# Substitutions in a nanobody against CbiX

The target was the cobalamin biosynthesis protein CbiX from Bacillota, possibly a single domain of it.

Target sequence: MKKGLMILAHGSKVDETDQIMTKYLEAVSASVNYDQVEKAYLQMMLPSVEMAFLKFHEMNVRDLTILPFFIFNGNHIRMDIPAKLEEMTQLYPEVKIRLLENIGFDQKMADLIIERVAI

Starting nanobody, numbered sequentially: QVQLVQSGGGLVQAGGSLRLSCAASVRLPSTMVMGWYRQAPGKQRELVADIYSGGLERYADSGKGRFTISRDNAKNTVYLQMNRLKPEDTAVYYCHAWDTEDEDIQAWGQGTQVTVSS

Modelled complex:
Amino acid sequence: MKKGLMILAHGSKVDETDQIMTKYLEAVSASVNYDQVEKAYLQMMLPSVEMAFLKFHEMNVRDLTILPFFIFNGNHIRMDIPAKLEEMTQLYPEVKIRLLENIGFDQKMADLIIERVAI
Amino acid sequence: QVQLVQSGGGLVQAGGSLRLSCAASVRLPSTMVMGWYRQAPGKQRELVADIYSGGLERYADSGKGRFTISRDNAKNTVYLQMNRLKPEDTAVYYCHAWDTEDEDIQAWGQGTQVTVSS
């Protein structure tokens, strides 16, 4: 069974957002045990969640893990992303979808901040 | 007023398995999410897993790959299967239900102690 990873971000009107996401996708893809890794955006940028699902489906991915690339647990995490993914479950009933918790607090994130502000 | 009644839990050796159950007192609307949080002594309560009425499962990192949430809508019951338990999983596990359309509508179970000995 092919395994997919979706890294899901909000999107923005600023092209730099996609450049940063592409860098993360490349770094992650090189180091993870998934058959296909895709980025997706909730709004304002492509690929949309729907477009990423279509690509996974066309590549015969049937086990899909989704990581929300969000620090905070706001309405997108609690409501919008789950609602969108339940819609995708109806459209792609053969795909097992597993949503991970967003980034939140992680000591590695705190360590990055400490490094960046070091004098 | 929704009441959540938990069962399962107890003492288990590391590497063992437990299954937690949580039954709702009434049929829950399709907007309600059910799931599990846990709280270890001196720690904040944290998400373990939850499941939406349409079947979407969400997992925290700590139990990813070892825990499985499932739902039996006919019984108004949610289950947490916990495999390959570690001492770090020792906590009080709370069943939780909340409404996606009104987050003030929520309920908590009484808590079930899970203790994993090394």
């Amino acid at each position: 069974m092919k395994k997919g990873l979706m890294i899901l971000a909000h999107g923005s009107k600023v092209d730099e957002t996609d450049q940063i996401m592409t860098k993360y996708l490349e770094a992650v893809s090189a180091s993870v045990n998934y058959d296909q890794v895709e980025k997706a955006y909730l709004q304002m940028m492509l690929p949309s969640v729907e477009m990423a699902f279509l690509k996974f489906h066309e590549m015969n991915v049937r086990d899909l893990t989704i990581l929300p690339f969000f620090i905070f647990n706001g309405n997108h995490i609690r409501m919008d992303i789950p609602a969108k993914l339940e819609e995708m479950t109806q459209l792609y009933p053969e795909v097992k979808i597993r949503l991970l918790e967003n980034i939140g607090f992680d000591q590695k994130m705190a360590d990055l901040i400490i490094e960046r502000v070091a004098i | 007023q929704v009441q959540l009644v938990q069962s399962g839990g107890g003492l288990v050796q590391a590497g063992g398995s437990l299954r937690l159950s949580c039954a709702a007192s009434v049929r829950l609307p399709s907007t309600m999410v059910m799931g599990w949080y846990r709280q270890a002594p001196g720690k904040q309560r944290e998400l373990v897993a939850d499941i939406y009425s349409g079947g979407l499962e969400r997992y925290a990192d700590s139990g990813k790959g070892r825990f499985t949430i499932s739902r039996d809508n006919a019984k108004n019951t949610v289950y947490l299967q916990m495999n390959r338990l570690k001492p770090e999983d020792t906590a009080v596990y709370y069943c939780h239900a909340w409404d996606t359309e009104d987050e003030d509508i929520q309920a908590w179970g009484q808590g079930t102690q899970v203790t994993v000995s090394s």

All structures and binding effects described here were computed, and none was measured.

## G to P at position 54

The backbone of binder G54, in CDR2, hydrogen-bonded to target E86. According to the prediction, proline made the binder worse at holding the target, and the baseline stood. No reliable pose emerged. Proline lacks an amide hydrogen and restricts the backbone, either of which could have disrupted this bond.

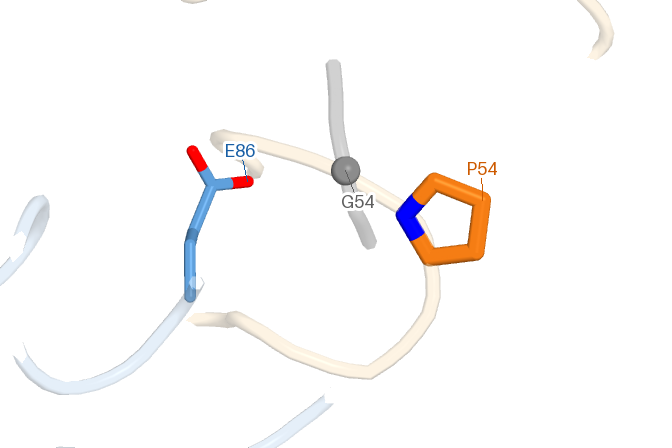
G to P at position 54 beside target E86, with the old side chain gray, the new one orange and target residues blue. Here and below, any dashes link polar atoms that lie close in one sampled model; the text counts only contacts that most of the models share.

## Y to W at position 59, T to I at position 100

Binder Y59 lay against target R98 and paired its backbone with target L99 and E101; T100, in CDR3, had no lasting contact. Under these substitutions, predicted affinity went up, giving a new baseline. W59 kept the same partners, I100 grazed target R78 and M79, and framework K64 left target L100. A broader ring or added hydrophobic surface may have helped, but their effects were not separated.

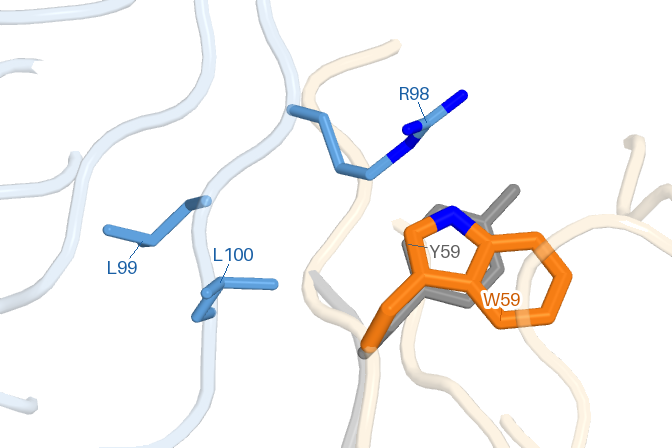
Y to W at position 59, with target R98, L99 and L100.

## G to N at position 55

Binder G55 only brushed target E86. With asparagine introduced, modelled affinity rose, and this variant became the baseline. In a shifted pose, N55 hydrogen-bonded to the target's V95 backbone, rested against V95 and K96, and paired backbones with I97. Binder E57 gained a salt bridge to target K96 and a backbone bond to I97, while S53 bonded to target E86 and L56 left target P82. Asparagine probably helped extend the pairing between CDR2 and the target strand.

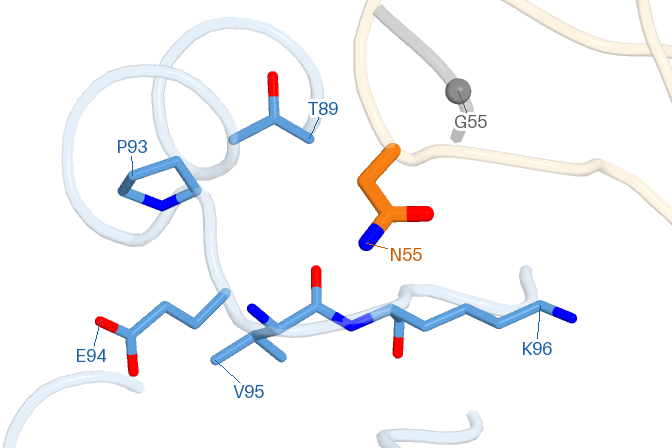
G to N at position 55, near target V95 and K96.

## N to I at position 55, L to V at position 56

Binder N55 held the target strand at V95 to I97, and L56 lay against target L85, E86 and I97. The pair was predicted to make the binder far worse at holding the target and was discarded. No dependable pose formed. Isoleucine cannot make side-chain hydrogen bonds, and valine may have been too short to reach between helix and strand.

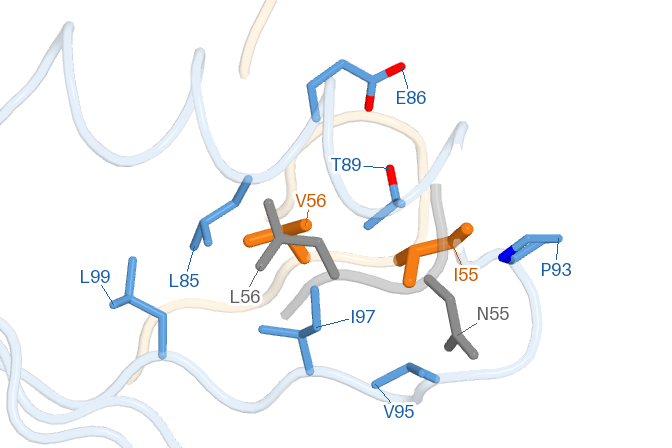
N to I at position 55 and L to V at position 56, near target L85, V95 and I97.

## W to Y at position 98, E to D at position 101

Neither CDR3 residue touched the target consistently. Under these substitutions, computed affinity held about steady, and the baseline stayed. The replacements also lacked stable contacts, which probably explained the indifference.

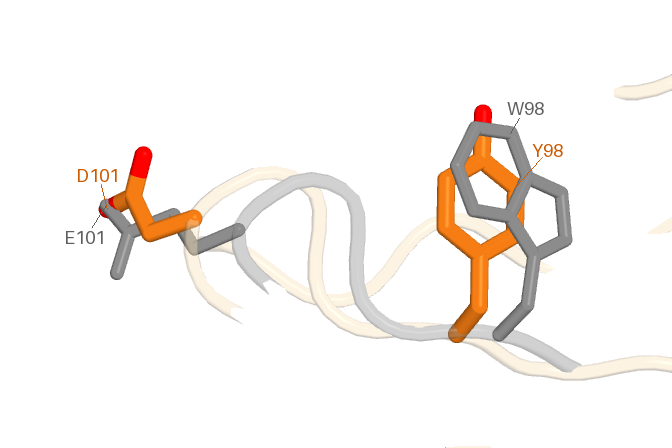
W to Y at position 98 and E to D at position 101, with no target residue close enough to draw.

## N to G at position 55, W to Y at position 59, E to A at position 103

Binder N55 and W59 paired with the target strand, while E103 rested on target M79. With all three replaced, predicted affinity fell, and the baseline was retained. Y59 kept the tryptophan's contacts, but A103 lost target M79 and G55 left the strand. The bonds from binder S53 to target E86 and binder E57 to target I97 vanished too. This return toward the starting arrangement suggested that losing N55 mattered.

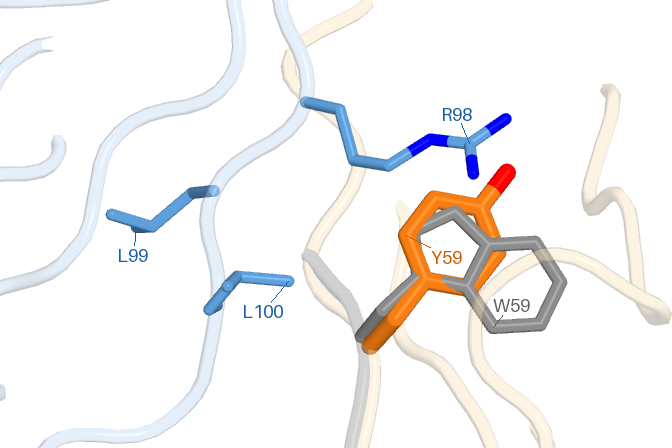
W to Y at position 59, with target R98, L99 and L100.

## E to A at position 103

Binder E103 leaned on target M79. According to the prediction, alanine alone left the binder no better or worse at holding the target, and it was not adopted. The contact disappeared, so it had apparently contributed little.

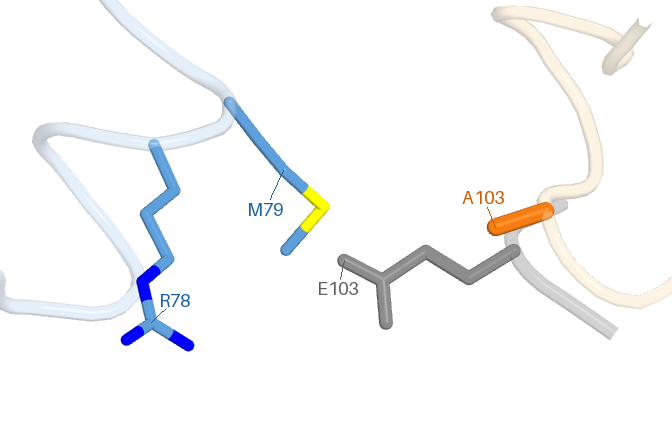
E to A at position 103, near target R78 and M79.

## S to R at position 53, G to D at position 54, L to M at position 56

Binder S53 hydrogen-bonded to target E86, G54 skimmed target E86 and T89, and L56 met target L85, E86 and I97. Under this combination, modelled affinity dropped sharply, and the baseline stood. The complex could not be modelled reliably. Arginine may have crowded the loop, or aspartate repelled target E86, but no cause was isolated.

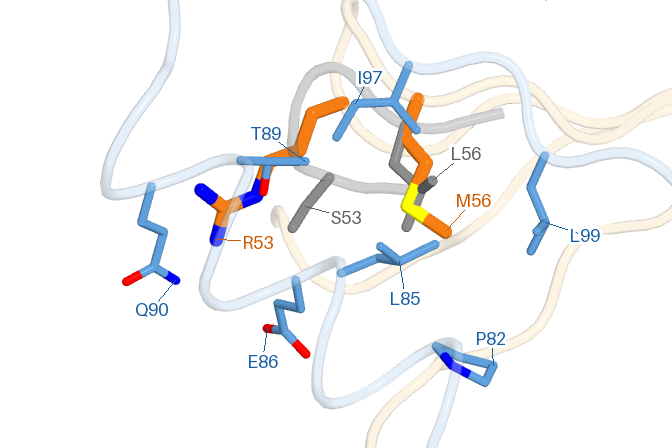
S to R at position 53 and L to M at position 56, near target L85, E86 and I97.

## N to D at position 55, E to A at position 103

Binder N55 bonded to the target's V95 backbone, and E103 touched target M79. With both substitutions introduced, predicted affinity fell steeply, so neither was kept. No trustworthy pose remained. Since A103 alone had been neutral, aspartate was the likely cause: it resembles asparagine in shape but is charged and cannot donate a side-chain hydrogen bond to a backbone carbonyl.

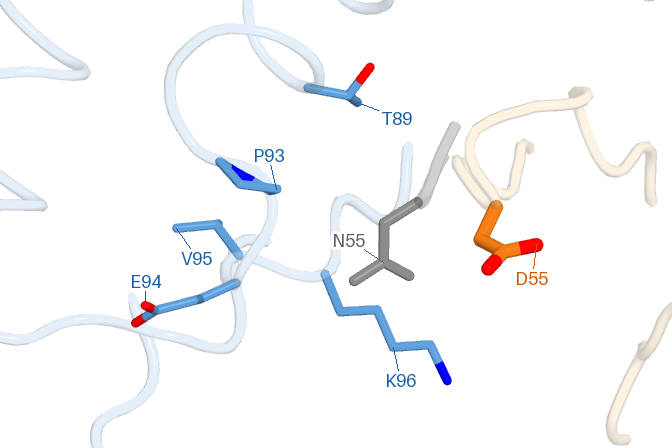
N to D at position 55, near target V95 and K96.

## N to D at position 55, L to F at position 56

Binder N55 gripped the target strand, with L56 beside target L85 and I97. The prediction made this variant far worse at holding the target, and it was dropped. Its placement was uncertain. Aspartate could have accounted for that, leaving the effect of phenylalanine unknown.

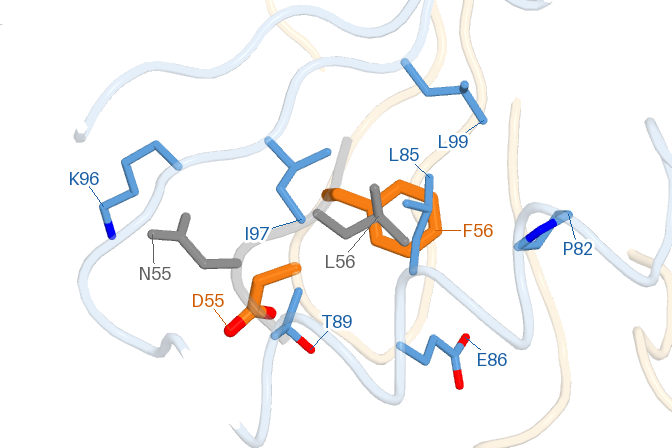
N to D at position 55 and L to F at position 56, near target L85, K96 and I97.

## R to L at position 58, D to N at position 99, E to A at position 103

Binder R58 lay on target L99 and E103 on target M79, while D99 had no regular partner. Under these substitutions, computed affinity went up, and all three entered the baseline. L58 contacted target L99 and E101, whereas N99 and A103 made no stable contact. Leucine plausibly suited the hydrophobic surface around target L99, although it was not separated from the charge removal in CDR3.

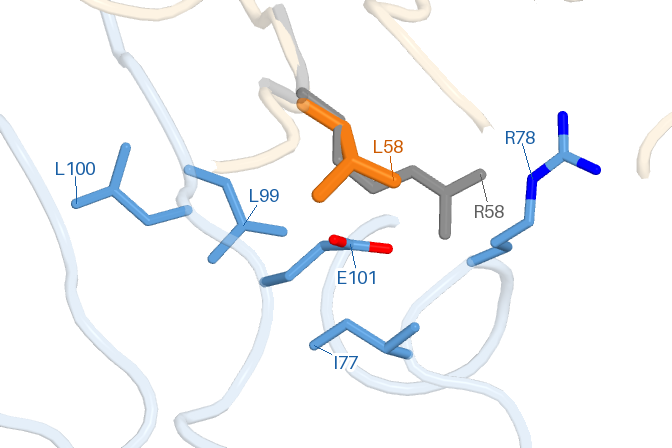
R to L at position 58, near target I77, L99 and E101.

## G to N at position 54, W to M at position 59

Binder G54 sat close to target E86 and T89, and W59 covered target R98. With the pair introduced, predicted affinity fell greatly, leaving the baseline unchanged. No credible pose was found. The loop may have needed glycine's flexibility, or target R98 an aromatic face to lie against.

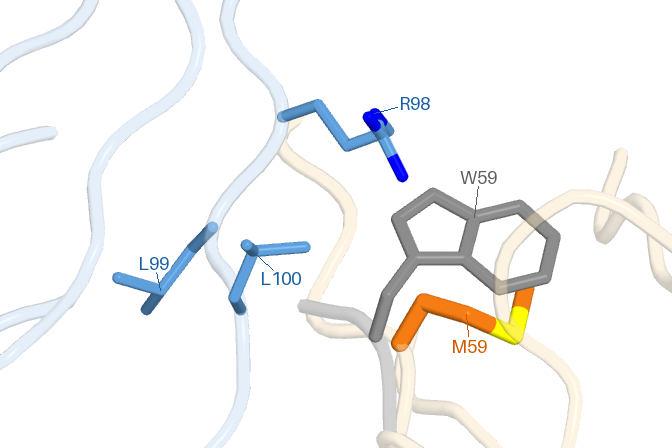
W to M at position 59, with target R98, L99 and L100.

## E to D at position 101

Binder E101 had no persistent target contact. Aspartate was predicted to leave the binder's hold about the same and was not carried forward. It too stayed clear of the target, and the contact between binder K64 and target L100 lapsed without evident cost.

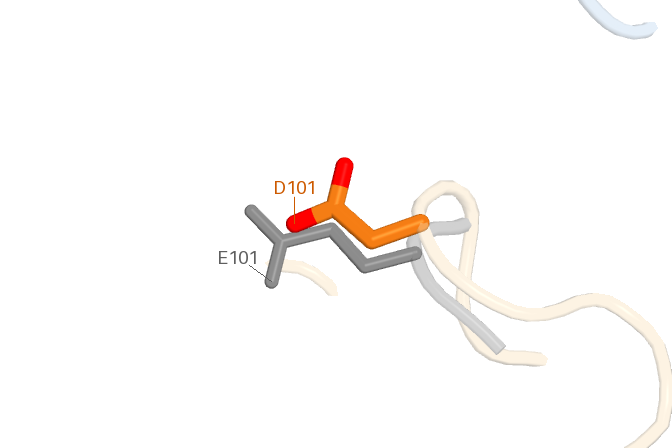
E to D at position 101, with no target residue within drawing range.

## Y to K at position 52, G to S at position 54, L to V at position 56

Binder Y52 rested on target P82 and E86, G54 grazed target E86 and T89, and L56 met target P82, L85 and I97. Under these substitutions, modelled affinity went far down, and the baseline stayed. The pose became unreliable, perhaps because losing the ring and shortening the leucine weakened packing against the helix, though serine may also have contributed.

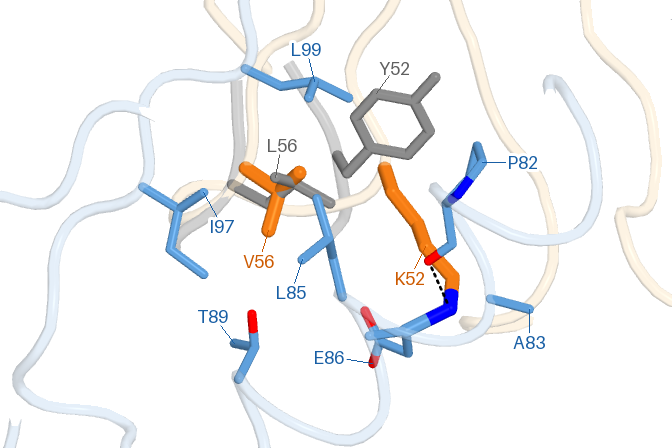
Y to K at position 52 and L to V at position 56, near target P82, L85 and E86.

## D to N at position 102

Binder D102 did not engage the target steadily. With asparagine introduced, predicted affinity was essentially level, and the baseline was kept. N102 found no partner either, so this charge seemed unimportant.

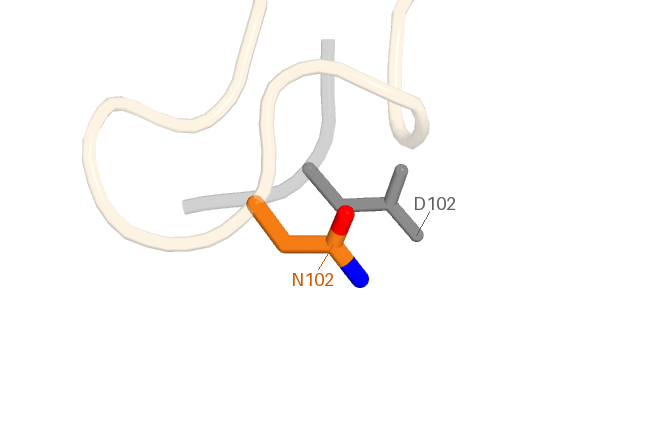
D to N at position 102, with no target residue near enough to show.

## N to L at position 55, L to F at position 58

Binder N55 bonded to target V95, and L58 lay against target L99 and E101. According to the prediction, this pair made the binder far worse at holding the target, and it was rejected. No convincing pose resulted. Leucine removed the amide's hydrogen bonding, while phenylalanine may separately have been too bulky.

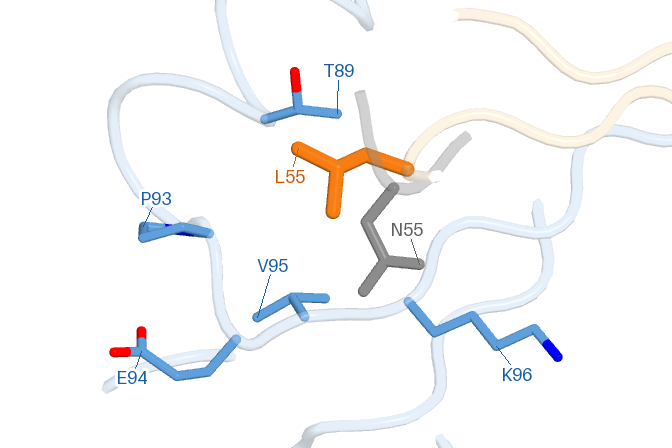
N to L at position 55, near target V95 and K96.

## S to N at position 53, N to G at position 55, L to R at position 58

Binder S53 bonded to target E86, N55 to target V95 and I97, and L58 touched target L99 and E101. Under these substitutions, computed affinity went down, and the baseline stood. N53 and G55 only brushed target E86, R58 retained just target L99, and binder E57 lost its bond to target I97. Although binder G54 regained its bond to target E86, the shorter strand pairing probably contributed to the decline.

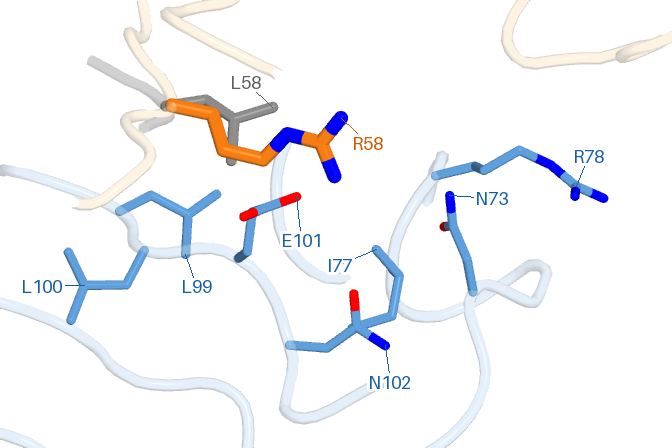
L to R at position 58, near target I77, L99 and E101.

## D to I at position 50, S to D at position 53

Binder D50 formed a salt bridge with target R78, and S53 bonded to target E86. With both replaced, predicted affinity fell sharply, and neither substitution was kept. The binder had no reliable placement. Isoleucine removed a complementary charge and aspartate put a like charge near target E86; either might have sufficed.

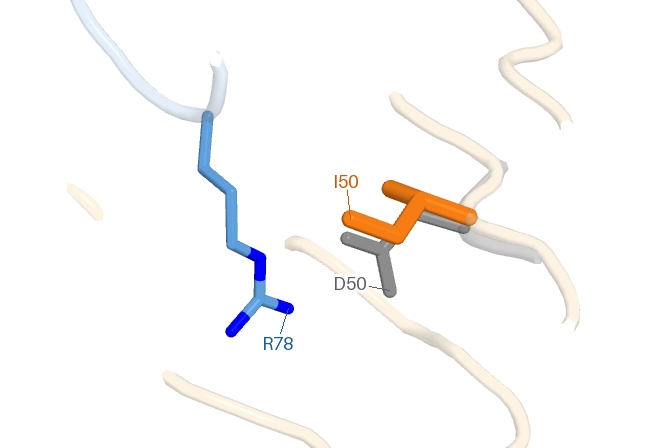
D to I at position 50, beside target R78.

## W to Y at position 98, D to N at position 102

In this baseline, binder W98 lay against target R78 and M79, while D102 remained unengaged. The pair was predicted to make the binder better at holding the target and became the baseline. Y98 rested on target R78 and hydrogen-bonded to its backbone, and N102 grazed target M79. Binder G54 bonded to target E86, L58 reached target L100 and I100 reached target P82, while N55 and K64 lost some packing. The tyrosine hydroxyl offered a plausible explanation, but N102 alone and Y98 in an earlier variant had both been neutral, so the gain probably depended on context.

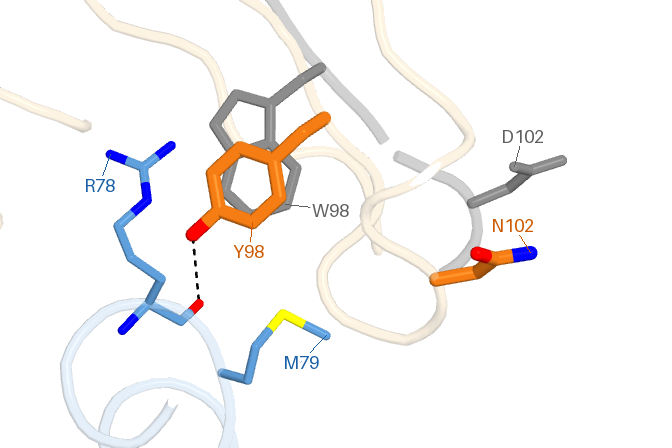
W to Y at position 98 and D to N at position 102, with target R78 and M79.

## The resulting design

The best design carried N55, L58, W59, Y98, N99, I100, N102 and A103. It was predicted to bind far better than the starting nanobody, with a reliably modelled interface.

Final sequence: QVQLVQSGGGLVQAGGSLRLSCAASVRLPSTMVMGWYRQAPGKQRELVADIYSGNLELWADSGKGRFTISRDNAKNTVYLQMNRLKPEDTAVYYCHAYNIENADIQAWGQGTQVTVSS

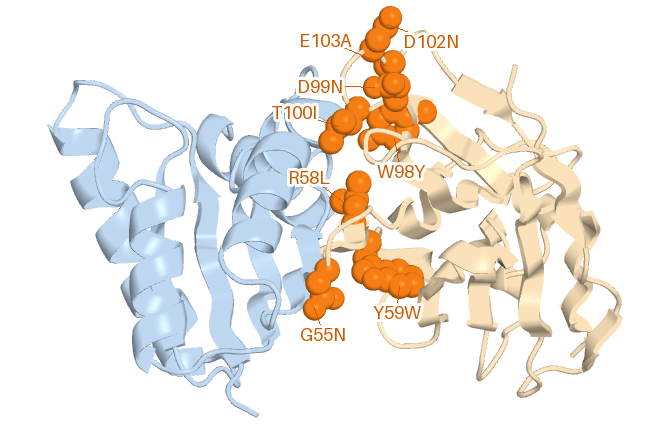
The final complex, with the target pale blue, the binder pale orange and side chains differing from the start as orange spheres.

## What the target wants from a binder

The predictions favored a CDR2 that paired its backbone with the target strand at I97, L99 and E101. Asparagine at binder position 55 had the clearest support, with E57 alongside it bridging to target K96. Leucine at 58 and an aromatic residue at 59, tryptophan in the best design, covered the surface around target R98 and L99.

Against the target helix at P82 to E86, the favored designs kept aromatic Y52, small polar S53, flexible G54 and hydrophobic L56. Target R78 was met by acidic D50 and by hydrogen bonds from Y37 and Y98, with binder I100 packing nearby. Binder positions 101 to 103 tolerated the substitutions tried.

The predictions argued against proline at binder position 54 and against aspartate, glycine or aliphatic residues at 55. Variants replacing D50, Y52, S53 or L56, or placing other residues at 54, also fared poorly, although these substitutions were only examined in combination.